Scientist: The target is UPF0250 protein COSY_0496 from Vesicomyosocius okutanii: MITVNSTSETLFNFPCDYSIKIFGKNCEKFQNTICTIVERHTHKLNPNKITKKHSSKGNYVSFSIRIIANSRIQLDSINQDLKNCNLVSYVL

The starting design is a 66-residue minibinder: SRAAIRRRLKAQYRELADWLEREVREAVTENPRNFLLAVPGGMTAEEMLRMFRRYAARLRRGEPPQ

Co-folded model of the target and the binder:
Amino acid sequence: MITVNSTSETLFNFPCDYSIKIFGKNCEKFQNTICTIVERHTHKLNPNKITKKHSSKGNYVSFSIRIIANSRIQLDSINQDLKNCNLVSYVL
Amino acid sequence: SRAAIRRRLKAQYRELADWLEREVREAVTENPRNFLLAVPGGMTAEEMLRMFRRYAARLRRGEPPQ
């Protein structure tokens, strides 16, 4: 990873509240799978900090997961593990 | 049949693309910091939206996610 510019570092004043949005196919195991991935790198997730949405025809879902992030390395690790998951179509 | 399967997949990728476009626009407005994960070194919300639109166009052409 090359440098994070000054704008990035200003927005990331760790520890900070960070919202991860994960999109994928609507399947039974999706939520548990992505929550397991995220919990590998952070605290146990609070169900009140997780929201779910569906695509118009219901073939896709998104989960918005709010966490307390402690470093950019932590966030990058979460992002990479989510992108390596074949159930995940996109990560914001 | 293979043709029917490809047609269904293309329709599903279009559904994903249309939905992602709405969700990304909303997320950039509500949580501008979230765009910083996509690229080391950071990028503006405009740059992130531009890169996202290219991804959405690929989906609409029938290219699979990721």

How does it sit?

Colleague: Its first helix lies across the target's sheet, around Phe23, Lys53 and Tyr60. The second meets target Tyr18 and Ser19, and the third rests against target Tyr90. These structures and all the binding changes are computed, not measured.

Scientist: What does phenylalanine in place of Trp19 do in the binder's first helix?

Colleague: Computed binding goes up, and this candidate becomes the template for further substitutions. Both rings touch the same target patch, including Phe23, Lys53 and Tyr60. The smaller one may fit more comfortably, though the contacts don't show why.

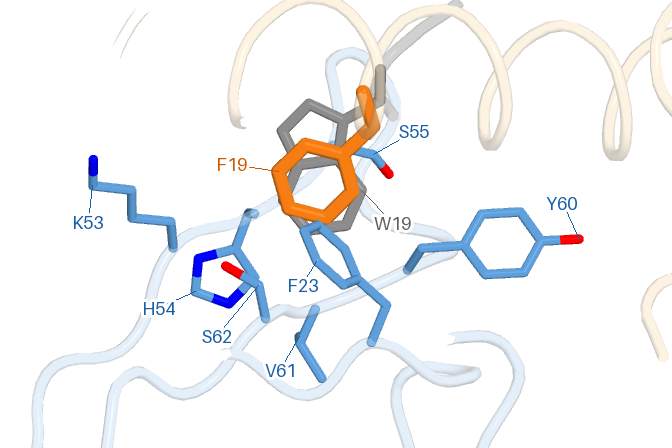
Phenylalanine (orange) in place of Trp19 (gray), with target residues including Phe23, Lys53 and Tyr60 in blue. Dashes in these pictures mark polar contacts in a single prediction; only those that persist from model to model count as bonds in the text.

Scientist: And histidine in place of Tyr55, in the third helix?

Colleague: It ranks better and is kept. Histidine gives up a hydrogen bond to the target's Ser89 backbone but stays against Tyr90. The binder shifts, bringing its Phe52 onto target Leu92 and its Leu59 onto Tyr90, which may account for the gain.

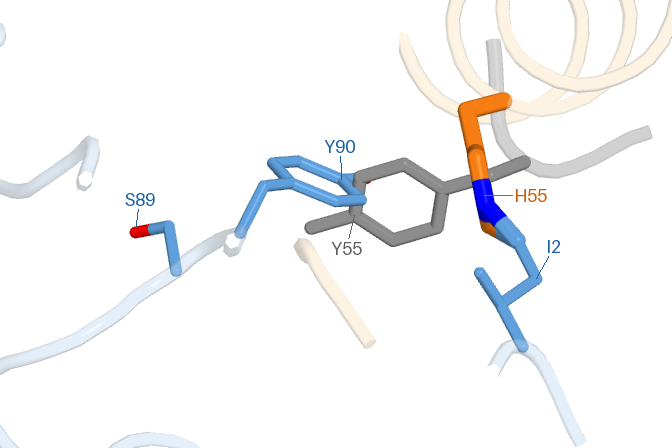
Histidine in place of Tyr55, with target Ile2, Ser89 and Tyr90.

Scientist: What about glutamate in place of Phe19?

Colleague: That candidate is expected to be a weaker binder, so phenylalanine stays. Of the ring's broad target patch, glutamate reaches only Phe23 and Ser55. A flexible, charged side chain probably covers this partly aromatic surface poorly.

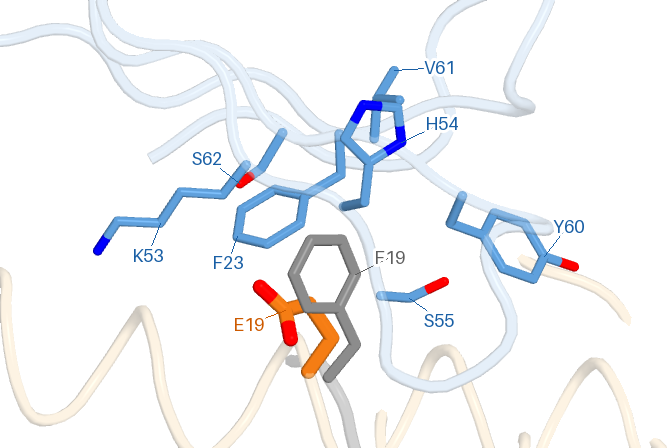
Glutamate in place of Phe19, with target Phe23, Ser55 and Tyr60.

Scientist: Serine in place of Ala38, in the second helix?

Colleague: It is predicted to be neutral and isn't carried forward. Alanine has no consistent partner here, whereas serine, in a shifted pose, nestles against target Phe12, Tyr18 and Leu75 and hydrogen-bonds to Arg72. The cost of taking a hydroxyl out of water may cancel those gains.

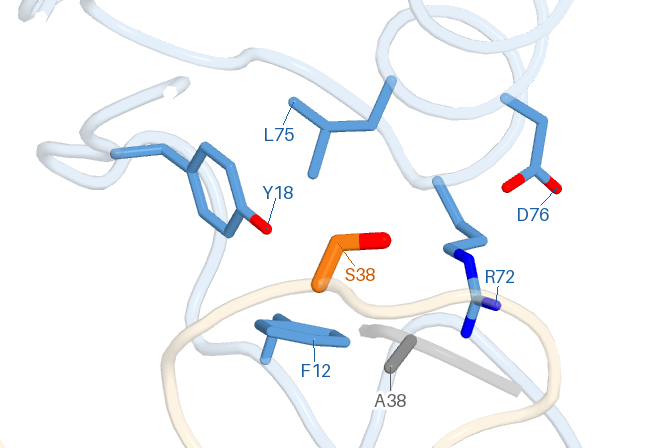
Serine in place of Ala38, with the old binder overlaid on the new pose beside target Phe12, Tyr18, Arg72 and Leu75.

Scientist: How about threonine in place of Asn31, in the loop before that helix?

Colleague: Computed binding hardly moves, and the template stands. Asparagine only grazes target Ser19 and threonine makes no lasting contact, so little seems to depend on either.

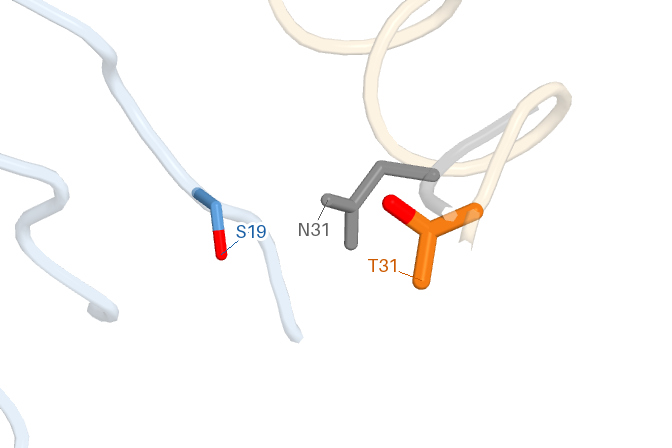
Threonine in place of Asn31, with target Ser19.

Scientist: And tyrosine in place of Leu59, in the third helix?

Colleague: It ranks far worse, so leucine remains. Packing against target Tyr90 gives way to a hydrogen bond, the pose moves, and binder Pro65 loses touch with that ring. The new bond apparently cannot make up for the lost nonpolar contact.

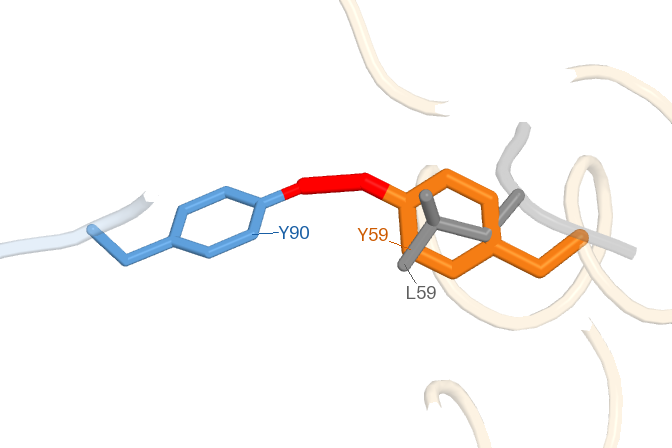
Tyrosine in place of Leu59, with target Tyr90.

Scientist: What if alanine in place of Leu20, serine in place of Gly41 and tyrosine in place of Met48 come together?

Colleague: The candidate is predicted to bind more tightly, and all three join the template. In the first helix, Ala20 keeps target Tyr90 but loses Phe23. Loop residue Ser41 hydrogen-bonds to target Asp76, where glycine had no regular partner. In the third helix, Tyr48 trades packing on target Leu92 for a hydrogen bond to the Val91 backbone. The new bonds may help, but no single substitution can take the credit.

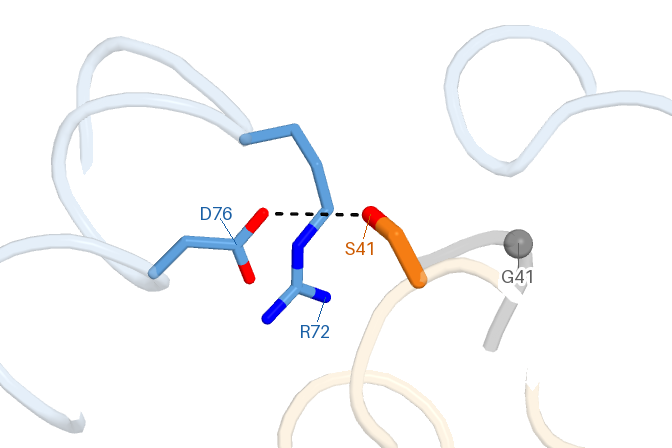
Serine in place of Gly41, with the old binder overlaid on the new pose beside target Arg72 and Asp76.

Scientist: Leucine in place of Asn34, in the second helix?

Colleague: Computed binding drops sharply, so asparagine is retained. It lies against target Tyr18 and Ser19 and hydrogen-bonds to the Ser19 backbone, while leucine merely brushes that strand. The two are similar in size, which suggests that the polar amide is what matters.

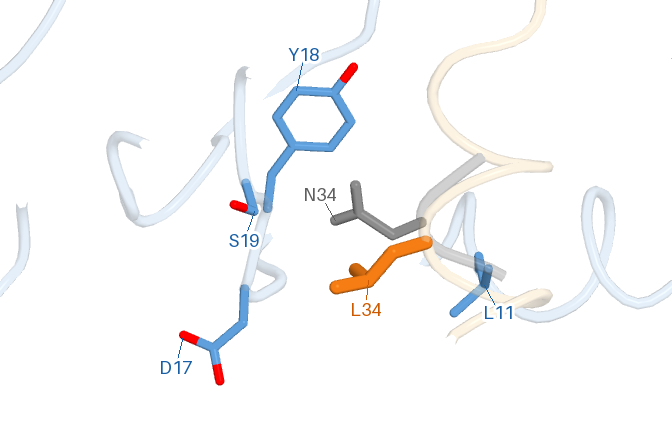
Leucine in place of Asn34, with target Leu11, Asp17, Tyr18 and Ser19.

Scientist: What about tryptophan in place of Leu37, in the same helix?

Colleague: That is predicted to be strongly deleterious and is dropped. Leucine sits among target Phe12, Phe14, Cys16 and Tyr18, with a backbone hydrogen bond to Arg72. Tryptophan keeps only Tyr18 of those, reaching instead toward target Ile20, Leu75 and Ile78. Its bulk probably forces the accompanying shift, which also costs contacts along the first helix.

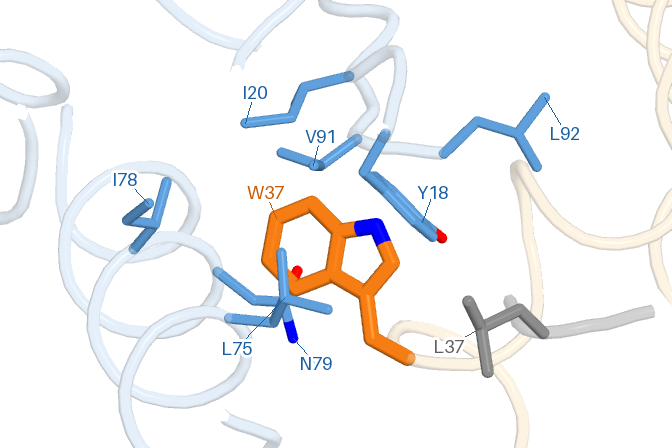
Tryptophan in place of Leu37, with the old binder overlaid on the new pose beside target Tyr18, Ile20, Leu75 and Ile78.

Scientist: How do alanine in place of Glu23, glutamine in place of Asn34 and serine in place of Met51 fare together?

Colleague: They rank about level with the template, which is unchanged. In the first helix, Ala23 still touches target Phe23 but forfeits salt bridges to Lys21 and Lys53. Gln34, another amide, preserves the bond to the target's Ser19 backbone, and position 51 in the third helix stays off the interface. Either the bridges are dispensable or something else here offsets their loss.

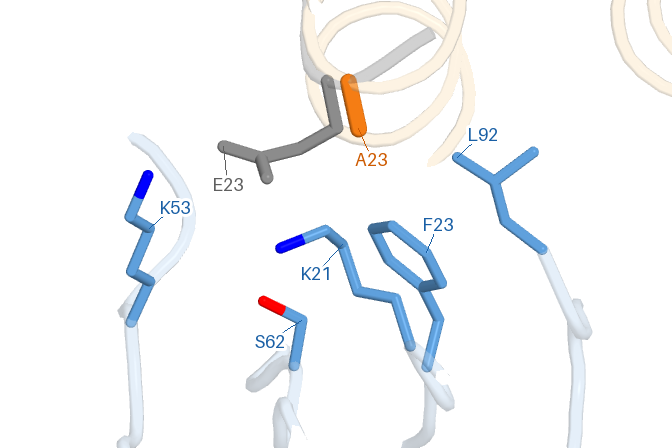
Alanine in place of Glu23, with target Lys21, Phe23 and Lys53.

Scientist: And leucine in place of both Glu23 and Phe52?

Colleague: This candidate is predicted to bind more weakly and is set aside. Leu23 cannot form the salt bridges, while Leu52, in the third helix, meets target Tyr90 and Leu92 as phenylalanine did. The lost charge, the lost ring or both could be responsible.

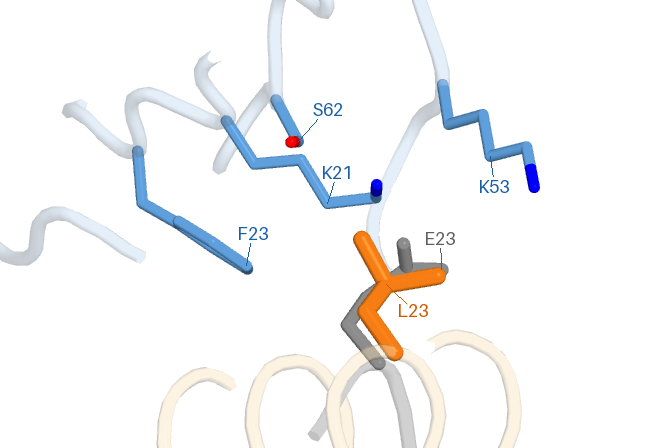
Leucine in place of Glu23, with target Lys21, Phe23 and Lys53.

Scientist: What does aspartate in place of Glu23 do alone?

Colleague: Computed binding goes down, so glutamate stays. Aspartate keeps the salt bridges and adds a hydrogen bond to target Ser62, yet binder Leu16, His55 and Leu59 all come off target Tyr90. Perhaps the shorter side chain reaches the lysines at the expense of packing elsewhere.

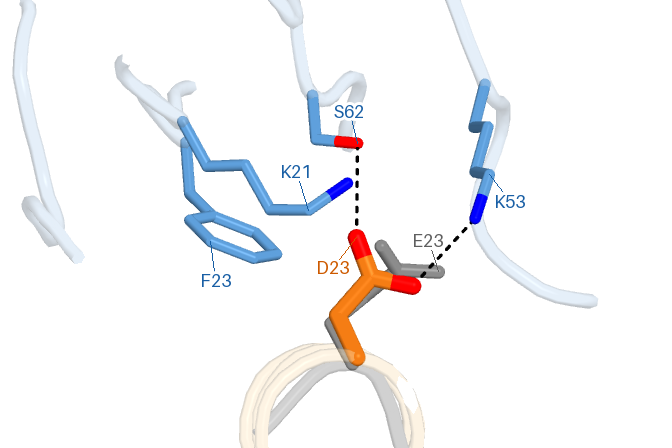
Aspartate in place of Glu23, with target Lys21, Phe23, Lys53 and Ser62.

Scientist: Suppose methionine in place of Glu23 comes with valine in place of both Tyr48 and Leu59?

Colleague: A much weaker binder is expected, and none is adopted. Met23 touches target Phe23 and Lys53 without pairing charges, Val48 loses the bond to target Val91, and Val59 scarcely reaches target Tyr90. With several contacts eroding at once, the blame can't be divided.

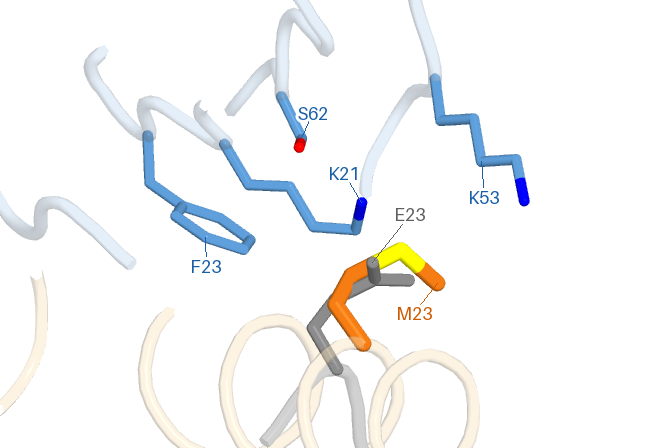
Methionine in place of Glu23, with target Lys21, Phe23 and Lys53.

Scientist: Isoleucine in place of Ala38?

Colleague: It ranks much worse, leaving alanine in the template. By now alanine rests on target Tyr18. Isoleucine adds target Leu92, but binder Phe35 loses that same residue and binder Asn34 stops packing against target Ser19. The branched side chain may crowd its neighbours.

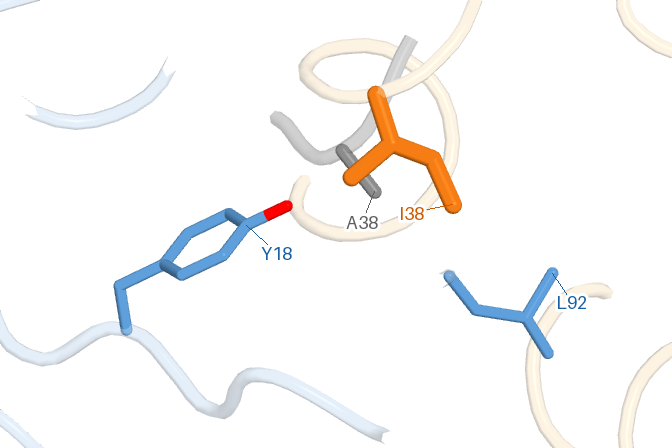
Isoleucine in place of Ala38, with target Tyr18 and Leu92.

Scientist: And arginine in place of Glu26, in the first helix, with tyrosine in place of His55?

Colleague: The pair is predicted to be slightly beneficial, and both are kept. Tyr55 regains its bond to the target's Ser89 backbone, while Arg26 swaps a salt bridge with target Lys53 for an encounter between like charges. That would normally be unfavorable, and histidine ranked above tyrosine earlier, so the contacts don't readily explain this small gain.

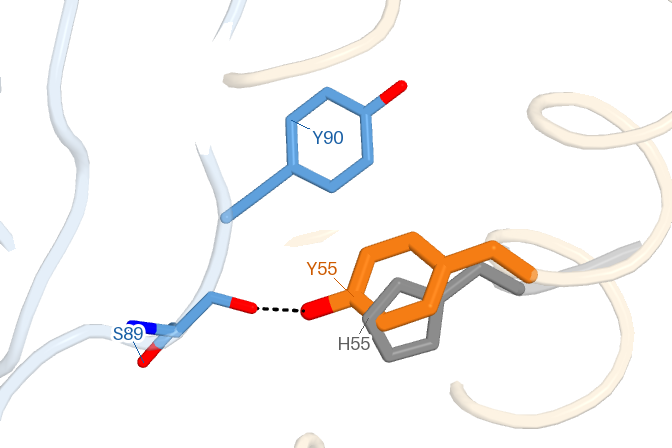
Tyrosine in place of His55, with target Ser89 and Tyr90.

Scientist: Which design is best overall?

Colleague: That one, which ranks far better than the start and has a confidently predicted interface. It carries Phe19, Ala20, Arg26, Ser41 and Tyr48: SRAAIRRRLKAQYRELADFAEREVRRAVTENPRNFLLAVPSGMTAEEYLRMFRRYAARLRRGEPPQ

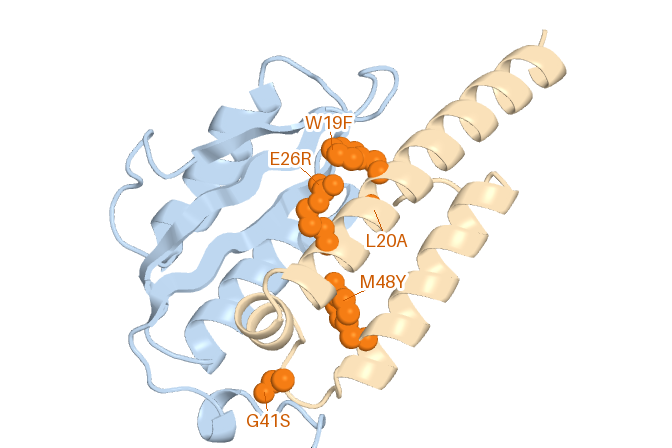
The final complex, with the target pale blue, the binder pale orange and side chains that differ from the start as orange spheres.

Scientist: So what does this target want from a binder?

Colleague: In the first helix, the predictions favor phenylalanine at 19 over target Phe23 and Tyr60, and glutamate at 23 beside target Lys21 and Lys53, although alanine is tolerated in one combination. Binder Glu15 hydrogen-bonds to the target's Ser55 to Asn59 loop, but its importance is untested. In the second helix, they favor an amide at 34 for the target's Ser19 backbone, leucine at 37 among the target's aromatic rings, and a small residue at 38. In the third, the best design sets aromatics at 48, 52 and 55 around target Tyr90, and leucine is preferred at 59.

They argue against glutamate at 19, aspartate at 23, leucine at 34 and extra bulk at 37, 38 or 59. Here, a new contact often fails to raise computed binding when existing packing is lost along the way.